# Mutational analysis of an antibody Fv designed against a Sutterellaceae UPF0033 domain

The surface covered by the antibody consists of two helical stretches and neighbouring loops of a UPF0033 domain-containing protein from Sutterellaceae. It combines nonpolar side chains with several lysines and a few acidic and polar residues. All structures and outcomes described here come from computation, not from experiment.

Target sequence: MEDLTVNSEIDTKGTKCPMPMLKTKKALAKMLSGEVLRILATDPHAEIDLKQFAQQTGHEFISSNLEDGVYVILMRRK

Starting Fv: VH: QVQLQESGPGLVKPSETLSLTCTVSGGSITNSYLQLTWIRQSPGKGLEWIGHIIHGGETYYNPSLKSRLTISIDTSKTQFSLKLSSVTAADTAIYYCVRNDALLTEFIWGQGTMVTVSS VL: DIQMTQSPSSLSASVGDRVTITCQASQDKVDYLNWYQQKPGKAPKLLIYDTDSLQTGVPSRFSGSGSGTDFTFTISSLQPEDIATYFCQHLSSTSTAFGGGTKVEIK

The two are predicted to dock like this:
Amino acid sequence: MEDLTVNSEIDTKGTKCPMPMLKTKKALAKMLSGEVLRILATDPHAEIDLKQFAQQTGHEFISSNLEDGVYVILMRRK
Amino acid sequence: QVQLQESGPGLVKPSETLSLTCTVSGGSITNSYLQLTWIRQSPGKGLEWIGHIIHGGETYYNPSLKSRLTISIDTSKTQFSLKLSSVTAADTAIYYCVRNDALLTEFIWGQGTMVTVSS
Amino acid sequence: DIQMTQSPSSLSASVGDRVTITCQASQDKVDYLNWYQQKPGKAPKLLIYDTDSLQTGVPSRFSGSGSGTDFTFTISSLQPEDIATYFCQHLSSTSTAFGGGTKVEIK
Repeated sequence: MEDLTVNSEIDTKGTKCPMPMLKTKKALAKMLSGEVLRILATDPHAEIDLKQFAQQTGHEFISSNLEDGVYVILMRRK
Repeated sequence: QVQLQESGPGLVKPSETLSLTCTVSGGSITNSYLQLTWIRQSPGKGLEWIGHIIHGGETYYNPSLKSRLTISIDTSKTQFSLKLSSVTAADTAIYYCVRNDALLTEFIWGQGTMVTVSS
Repeated sequence: DIQMTQSPSSLSASVGDRVTITCQASQDKVDYLNWYQQKPGKAPKLLIYDTDSLQTGVPSRFSGSGSGTDFTFTISSLQPEDIATYFCQHLSSTSTAFGGGTKVEIK
């Protein structure tokens, strides 16, 4: 049960690798340390990519939930 | 540093198959955030997308070329390839391979190889 | 199936002039819009990615803007070394397309 303040949201539904990562990277670069980004995606590979991206960059992968065919992903800007 | 080099015959006869290989050095071709692309350029048509391959081997082709086109990947040699069958003079162009890396925001092009379709 | 219409096809300007090039997409489905510089005999070089982000090592006189179907590339003060052909590129997970190019010359 997570009740986080979401600071920004991007919509990547309907896109595939590598578009969700490219958009997420741009969004996080504009955010302050500690802020939370919500990413909407329909490509299941986006979840895998963003976990890898977080591990390689130091951003935090908070959660991923599948809701009506949409991955709702939360990440925190390092 | 990542470098891409196109290789293959510079002259191809009409009706035959054009076959090119892109060799990638200094980087991977298997990461999920990569898009591996073929582009060609001619004086009459400018820059034209041929197709690309992404993680898992999924391919996307220009509809105008799709019936004659195969793009494939060879991970053991760090290469990806283009085959275009039944070529005509309209396929004469400079052919480029391109590696789009989303993690690094790098869009690296090969130097290009001229392919002439002539008898 | 997105076509990019780029204009003008050529232009001539003086050193120091502001240069503006436009690309229009046939549909509002552009996921990623890039701008390239190409000099004769060379592969295209990326200048601007994702509409308005400057590639590393590219001078700040280059910029991009736009949304939807309308995209703009600007050189704020044209320099002699900017003589080249410039292209926009739409990039998506399933396709890509290029504008027809703009040849930039010095008067």

The prefixes H: and L: mark the antibody's heavy and light chains, and unprefixed residues belong to the target. Numbering is sequential along each chain.

In the starting model, H:Ala102 and H:Leu103 of CDR-H3 lie against a nonpolar patch formed by Pro18, Met21, Leu22 and Phe53, while L:Tyr32 and L:Leu91 cover Met19. L:Asp50 forms salt bridges with Lys23 and Lys26, and L:Asp52 also pairs with Lys26. Each variant is built on, and compared with, the current lead, which is initially this design.

## 1. Methionine in place of H:Leu103

Methionine in place of H:Leu103, in CDR-H3, ranks higher, and the variant becomes the current lead. Like leucine, it packs against Met21 and Phe53 and keeps a backbone hydrogen bond to Lys25, but it also reaches Gln52. Its longer, unbranched side chain may follow the helical surface more closely. Nearby, H:Ala102 gains a backbone hydrogen bond to Lys25, H:Ser32 meets His45, and H:Tyr33 shifts from Met21 to Asp49.

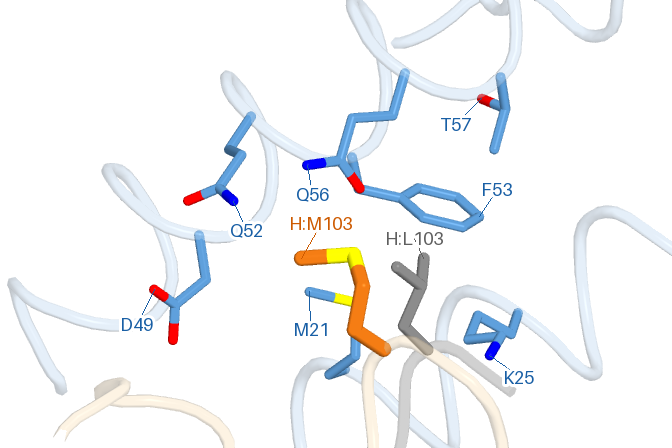
Methionine (orange) in place of H:Leu103 (gray), with target residues in blue, including Met21, Lys25, Gln52 and Phe53. Here and below, any dashes link polar atoms that lie close in one sampled model; the text goes by what most predictions agree on, which may be fewer bonds.

## 2. Isoleucine in place of H:His55

With isoleucine in place of H:His55, in CDR-H2, binding is predicted to weaken, and the lead is unchanged. Histidine rests against His45, whereas isoleucine finds no stable partner. The contacts of H:Ser32 with His45 and H:Tyr33 with Asp49 also lapse, although a little packing is gained elsewhere. A short, branched hydrocarbon seems poorly matched to this polar edge of the site.

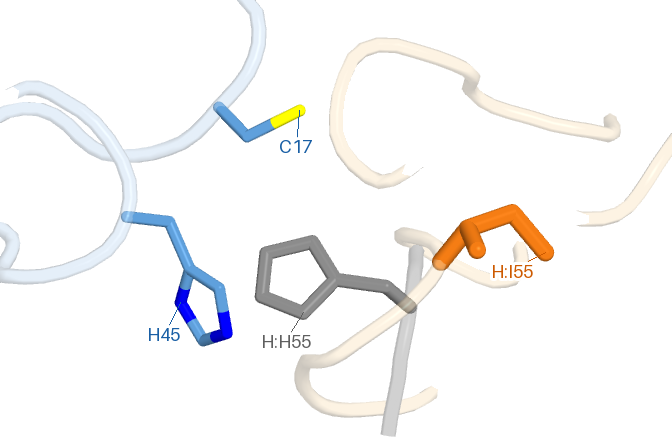
Isoleucine in place of H:His55, shown with Cys17 and His45.

## 3. Asparagine in place of L:Asp31 and arginine in place of L:Ser93

Asparagine in place of L:Asp31 (CDR-L1), together with arginine in place of L:Ser93 (CDR-L3), ranks far lower and is discarded. In the lead, the aspartate grazes Met19 and Lys23, and the serine lies against Lys16 and hydrogen-bonds to its backbone. The variant has no reliable binding pose, so its contacts cannot be read. Both mutations make the antibody more positive opposite a lysine-rich surface, a plausible but unconfirmed cause.

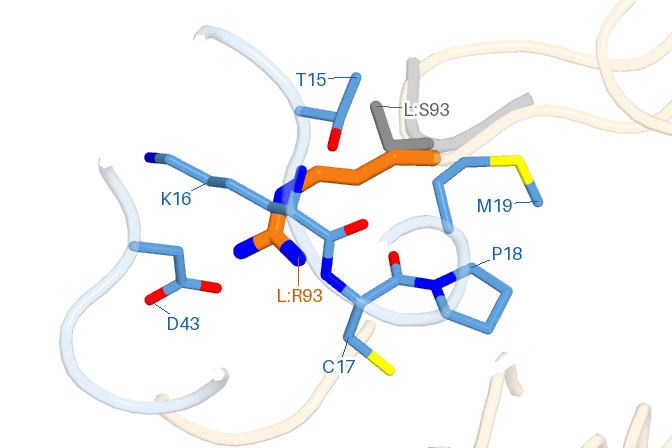
Arginine in place of L:Ser93, with the variant superimposed on the earlier design's pose near Lys16, Cys17 and Pro18.

## 4. Methionine in place of H:Ile54 and lysine in place of H:Tyr60

Two CDR-H2 mutations, methionine in place of H:Ile54 and lysine in place of H:Tyr60, are predicted to be severely damaging and are not retained. Both original residues adjoin Lys16, the isoleucine closely and the tyrosine only lightly. The modelled placement of this variant is too uncertain to interpret. The new lysine could repel Lys16, but its effect cannot be separated from that of the methionine.

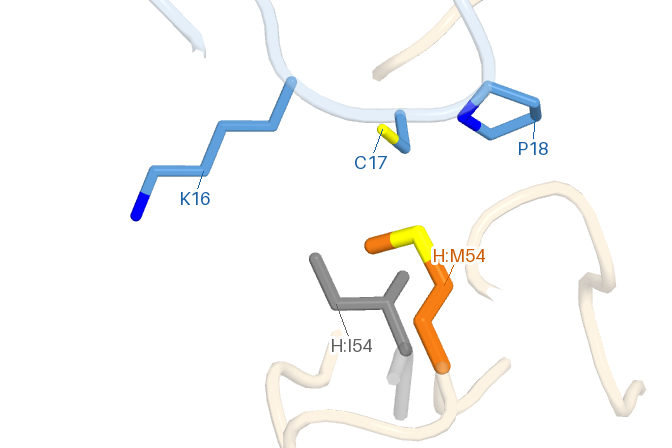
Methionine in place of H:Ile54, shown with Lys16, Cys17 and Pro18.

## 5. Valine in place of H:Leu34 and leucine in place of H:Asn100

Valine in place of H:Leu34 (CDR-H1) and leucine in place of H:Asn100 (CDR-H3) are jointly predicted to strengthen binding, and both enter the lead. Position 34 gives up only a marginal contact with Cys17. At position 100, asparagine has no consistent partner, while leucine packs against Pro18 and Leu22. H:Tyr33 also regains Met21, and H:Met103 extends to Gln56. Fuller burial of the nonpolar patch is a reasonable explanation, although neither mutation is tested alone.

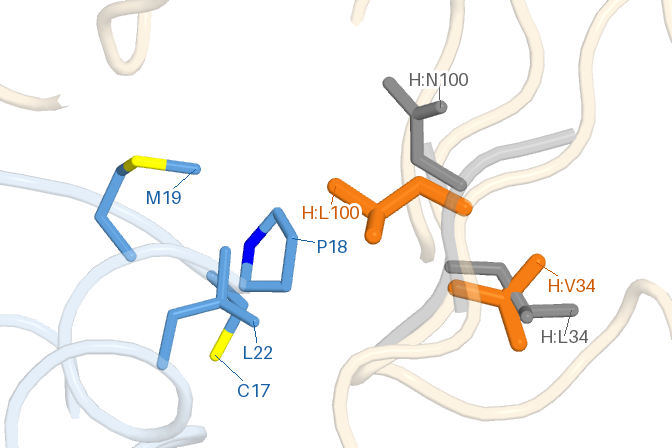
Leucine in place of H:Asn100 and valine in place of H:Leu34, shown with Cys17, Pro18, Met19 and Leu22.

## 6. Aspartate in place of H:Ala102 and phenylalanine in place of L:Ser93

The variant with aspartate in place of H:Ala102 and phenylalanine in place of L:Ser93 ranks far below the lead and is dropped. Alanine fits against Pro18, Met21 and Leu22, but aspartate keeps only the backbone hydrogen bond to Lys25. Phenylalanine touches Pro18 while abandoning the serine's interactions with Lys16. Hydrogen bonds from H:Tyr60 to Lys16 and from the H:Met103 backbone to Lys25 also disappear. A carboxylate is costly to bury against nonpolar residues, and the ring may be too bulky for the serine's place, so either could contribute.

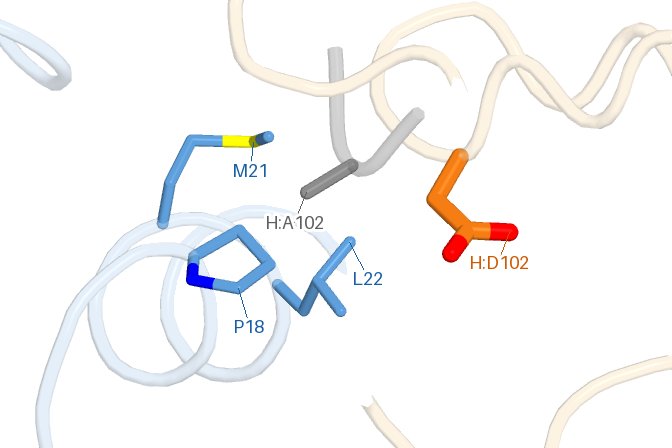
Aspartate in place of H:Ala102, shown with Pro18, Met21 and Leu22.

## 7. Serine in place of H:Thr30

Serine in place of H:Thr30 is predicted to be tolerated without benefit, so threonine stays. Neither side chain makes lasting contact with the target from this CDR-H1 position, which probably explains why losing a methyl group matters little.

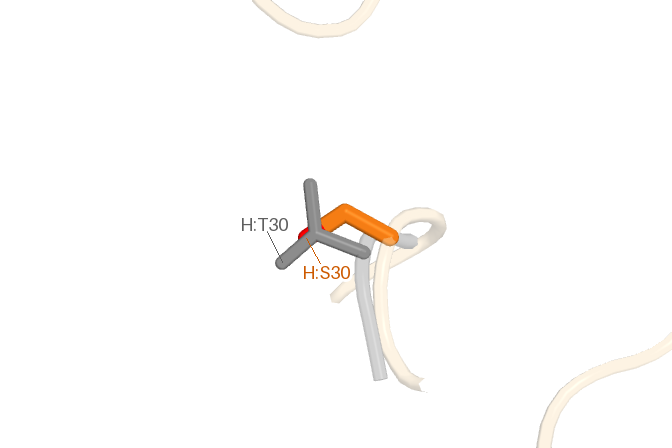
Serine in place of H:Thr30, with no target residue close enough to be drawn.

## 8. Serine in place of L:Thr94

Serine in place of L:Thr94, in CDR-L3, ranks about level with the lead and is not adopted. Neither residue engages the target steadily in this comparison. L:Asp31 gains packing against Met19, with no evident effect on the outcome.

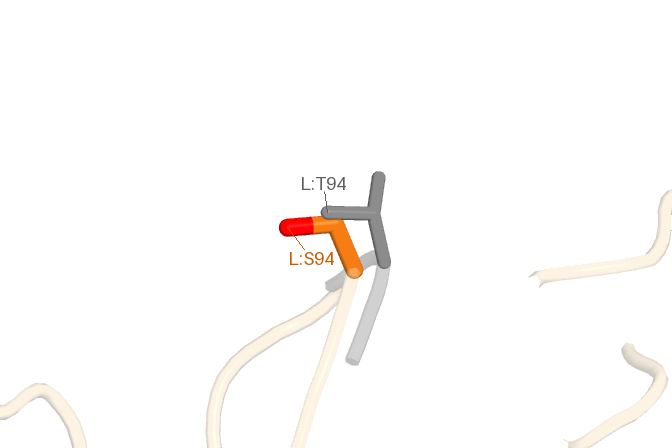
Serine in place of L:Thr94, with no target residue near enough to appear.

## 9. Valine in place of H:Ser32 and phenylalanine in place of H:Tyr33

Valine in place of H:Ser32 and phenylalanine in place of H:Tyr33 are together predicted to weaken binding, and neither is kept. Each removes a hydroxyl from CDR-H1. Valine touches Asp49 but cannot reproduce the serine's hydrogen bond to it, and the contact with His45 is lost. Phenylalanine retains Met21 but not Asp49. In CDR-H3, H:Ala102 loses its bond to Lys25 and H:Met103 leaves Gln52. The pattern suggests that Asp49 is better served by polar neighbours.

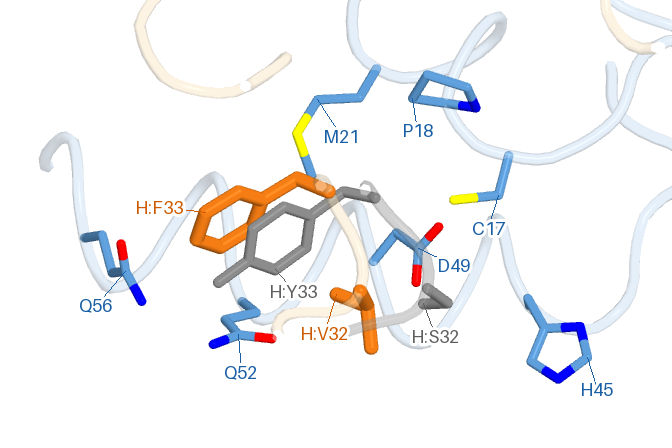
Valine in place of H:Ser32 and phenylalanine in place of H:Tyr33, shown with Met21, His45 and Asp49.

## 10. Isoleucine in place of H:Thr105

Isoleucine in place of H:Thr105, in CDR-H3, ranks lower and is set aside. The threonine hydrogen-bonds to Lys25, whereas isoleucine can only lie against it, and the backbone bond from H:Ala102 to the same lysine goes too. Poorer polar support for Lys25 may contribute, though a single substitution cannot establish that these bonds are required.

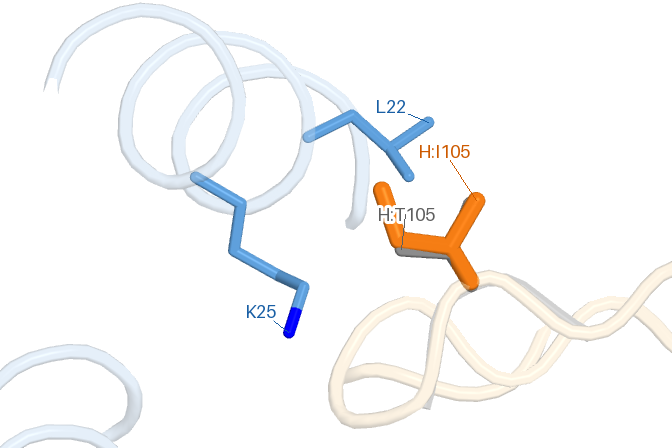
Isoleucine in place of H:Thr105, shown with Leu22 and Lys25.

## 11. Arginine in place of H:His55

Arginine in place of H:His55 is predicted to be advantageous and is carried forward. In the current lead, histidine both packs against and hydrogen-bonds to His45. Arginine keeps the packing, adds Cys17 and forms a salt bridge with Asp43. This appears to outweigh the lost hydrogen bond and the lost contacts of H:Ser32 with His45 and H:Ala102 with Pro18. Taken with variant 2, the result suggests that this position rewards a long side chain with a polar tip.

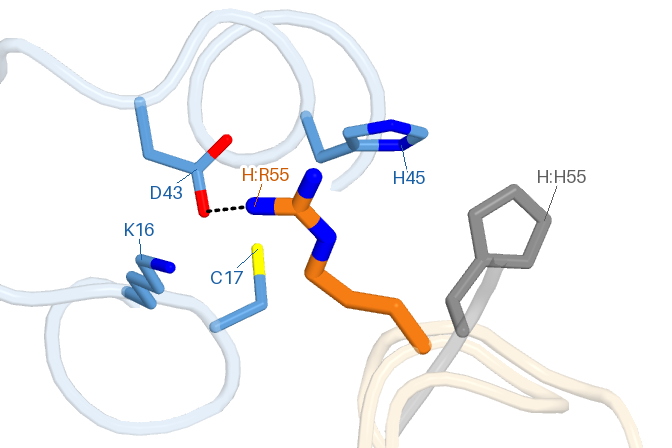
Arginine in place of H:His55, shown with Lys16, Cys17, Asp43 and His45.

## 12. Leucine in place of H:Met103 and threonine in place of L:Tyr32

Leucine in place of H:Met103, combined with threonine in place of L:Tyr32 (CDR-L1), leaves the ranking essentially unchanged, and the lead stands. Leucine holds Met21 and Phe53 but falls short of Gln52 and Gln56. Threonine only skims Met19 and Leu22, which the tyrosine covers. CDR-H3 contacts are redistributed: H:Phe107 replaces H:Leu100 against Leu22, and the backbone of H:Leu104 replaces that of H:Ala102 at Lys25. These exchanges may compensate, so the advantage of methionine in variant 1 could depend on its surroundings.

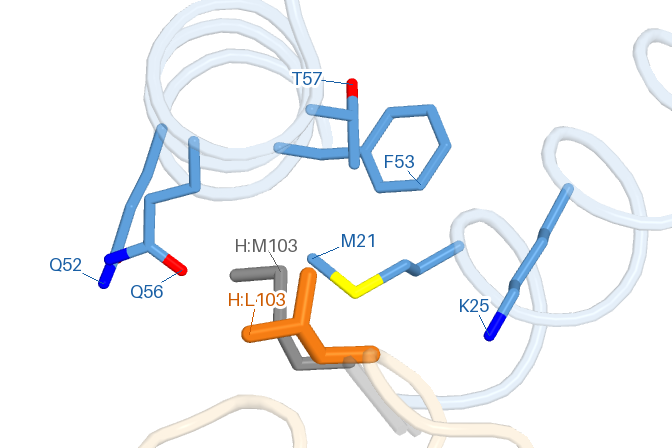
Leucine in place of H:Met103, shown with Met21, Gln52, Phe53 and Gln56.

## 13. Isoleucine in place of H:Ser32 and tyrosine in place of H:Ile54

Predicted binding weakens with isoleucine in place of H:Ser32 and tyrosine in place of H:Ile54, and the pair is rejected. Position 32 trades its hydrogen bond to Asp49 for packing against Gln52, while position 54 moves from Lys16 to Pro18. The salt bridges of H:Arg55 with Asp43 and H:Glu58 with Lys16 both break, perhaps because the larger ring disturbs CDR-H2. As in variant 9, loss of the serine hydroxyl accompanies a lower rank, but again alongside another mutation.

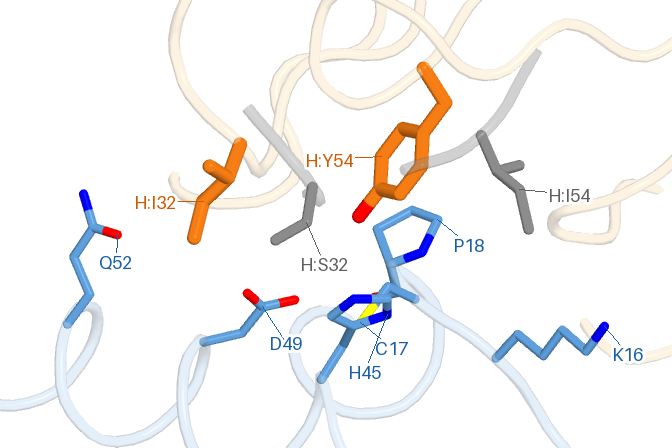
Isoleucine in place of H:Ser32 and tyrosine in place of H:Ile54, shown with Lys16, Pro18, Asp49 and Gln52.

## 14. Isoleucine in place of H:Tyr60 and leucine in place of H:Thr105

Isoleucine in place of H:Tyr60 and leucine in place of H:Thr105 are predicted to be tolerated, but offer no gain and are not kept. The tyrosine's hydrogen bond to Lys16 vanishes, and H:Ser32 regains His45. Leucine packs against Lys25 without hydrogen bonding, and H:Ala102 loses its bond to that lysine, just as in variant 10. The contacts do not explain why the two outcomes differ, but these hydrogen bonds are evidently dispensable in some settings.

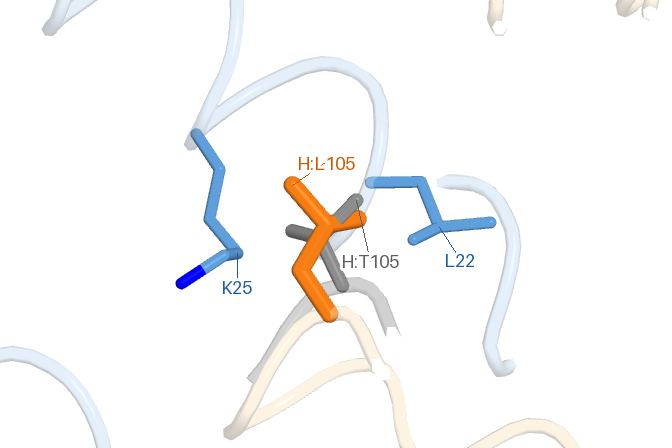
Leucine in place of H:Thr105, shown with Leu22 and Lys25.

## 15. Methionine in place of H:Gln35 and asparagine in place of L:Tyr32

The combination of methionine in place of H:Gln35 (CDR-H1) and asparagine in place of L:Tyr32 ranks higher and becomes the current lead. Glutamine contacts Pro18, while the similarly sized but nonpolar methionine covers Met19 as well. Asparagine gives up the tyrosine's packing against Met19 and Leu22 and merely brushes Met19 and Lys23. Meanwhile L:Asp31 forms a salt bridge with Lys23, and L:Thr94 reaches Lys16. Methionine may take over the burial of Met19 while the smaller asparagine lets CDR-L1 settle differently, but the gain can only be assigned to the pair.

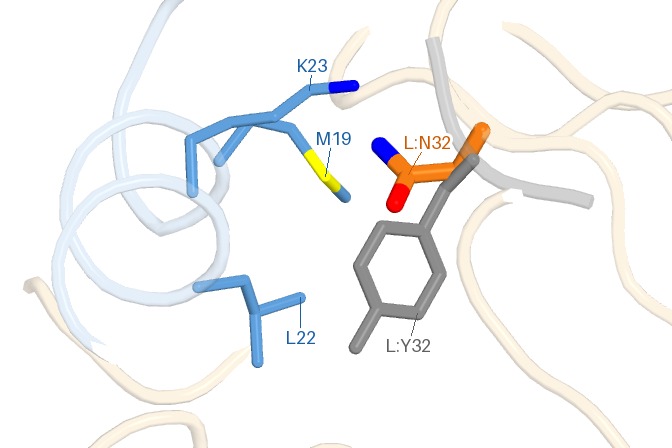
Asparagine in place of L:Tyr32, shown with Met19, Leu22 and Lys23.

## 16. Alanine in place of H:Val34

Alanine in place of H:Val34 is predicted to be damaging, so valine remains. Valine makes only glancing contact with Pro18 and alanine has no steady partner, so the effect is probably indirect. H:Tyr33 leaves Asp49, and H:Arg55 moves away from Lys16 and switches its salt bridge from Asp43 to Asp49. Valine may supply enough bulk to hold the neighbouring loops in position.

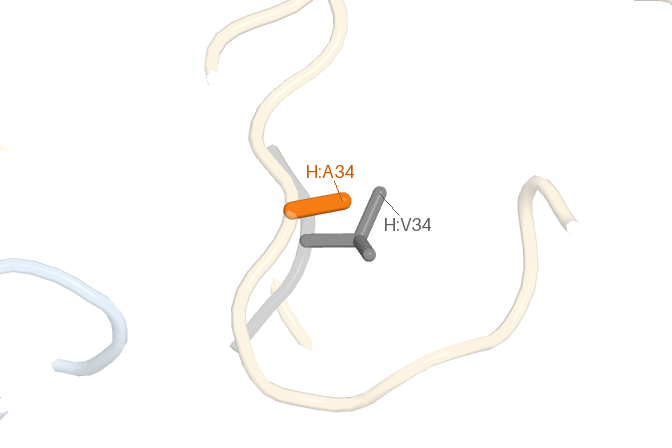
Alanine in place of H:Val34, with no target residue within drawing distance.

## 17. Phenylalanine in place of H:Met103

Phenylalanine in place of H:Met103 ranks on a par with the lead and is not taken forward. The ring retains Met21, Phe53 and Gln56 and exchanges Gln52 for Thr57, while the backbone bond to Lys25 persists. H:Ala102 regains Pro18 but loses its own bond to Lys25, and H:Leu100 leaves Leu22. Gains and losses seem to balance, suggesting that this site accepts large nonpolar side chains of different shapes.

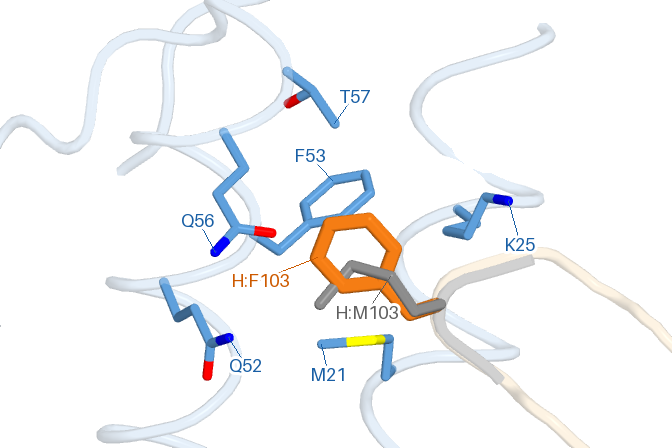
Phenylalanine in place of H:Met103, shown with Met21, Phe53, Gln56 and Thr57.

## The final design and what the target favors

The best design overall is variant 15, which ranks far higher than the start and has a confidently predicted interface. It carries H:Val34, H:Met35, H:Arg55, H:Leu100, H:Met103 and L:Asn32.

Final Fv: VH: QVQLQESGPGLVKPSETLSLTCTVSGGSITNSYVMLTWIRQSPGKGLEWIGHIIRGGETYYNPSLKSRLTISIDTSKTQFSLKLSSVTAADTAIYYCVRLDAMLTEFIWGQGTMVTVSS VL: DIQMTQSPSSLSASVGDRVTITCQASQDKVDNLNWYQQKPGKAPKLLIYDTDSLQTGVPSRFSGSGSGTDFTFTISSLQPEDIATYFCQHLSSTSTAFGGGTKVEIK

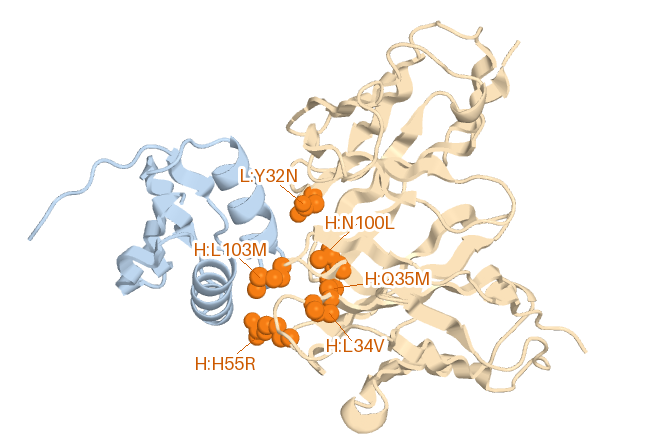
The final complex, with the target in pale blue, the antibody in pale orange and the side chains that differ from the start as orange spheres.

The predictions favor a nonpolar centre over Pro18, Met19, Met21, Leu22 and Phe53. It is supplied by H:Met35, H:Leu100, L:Leu91, the ring of H:Tyr33, the small H:Ala102 and a large side chain at H:103, where methionine and phenylalanine perform alike. Behind these, H:34 does better with valine than with alanine, whereas the ring of L:Tyr32 can be spared in the combinations tried.

Around this centre, the predictions favor matching the target's local charge. L:Asp31, L:Asp50 and L:Asp52 face Lys23 and Lys26, H:Arg55 reaches Asp43, and the hydroxyls of H:Ser32 and L:Ser93 bond to Asp49 and the Lys16 backbone, respectively. H:Ile54 lies against Lys16, and Lys25 is held by the CDR-H3 backbone and H:Thr105, although the threonine is not indispensable.

The single mutations argue against isoleucine at H:55 or H:105. Less certainly, because the evidence comes from paired mutations, the predictions disfavor a charge at H:102, nonpolar residues at H:32, bulky replacements for H:Ile54 or L:Ser93, and added positive charge at H:60 or in the light-chain loops facing the target's lysines.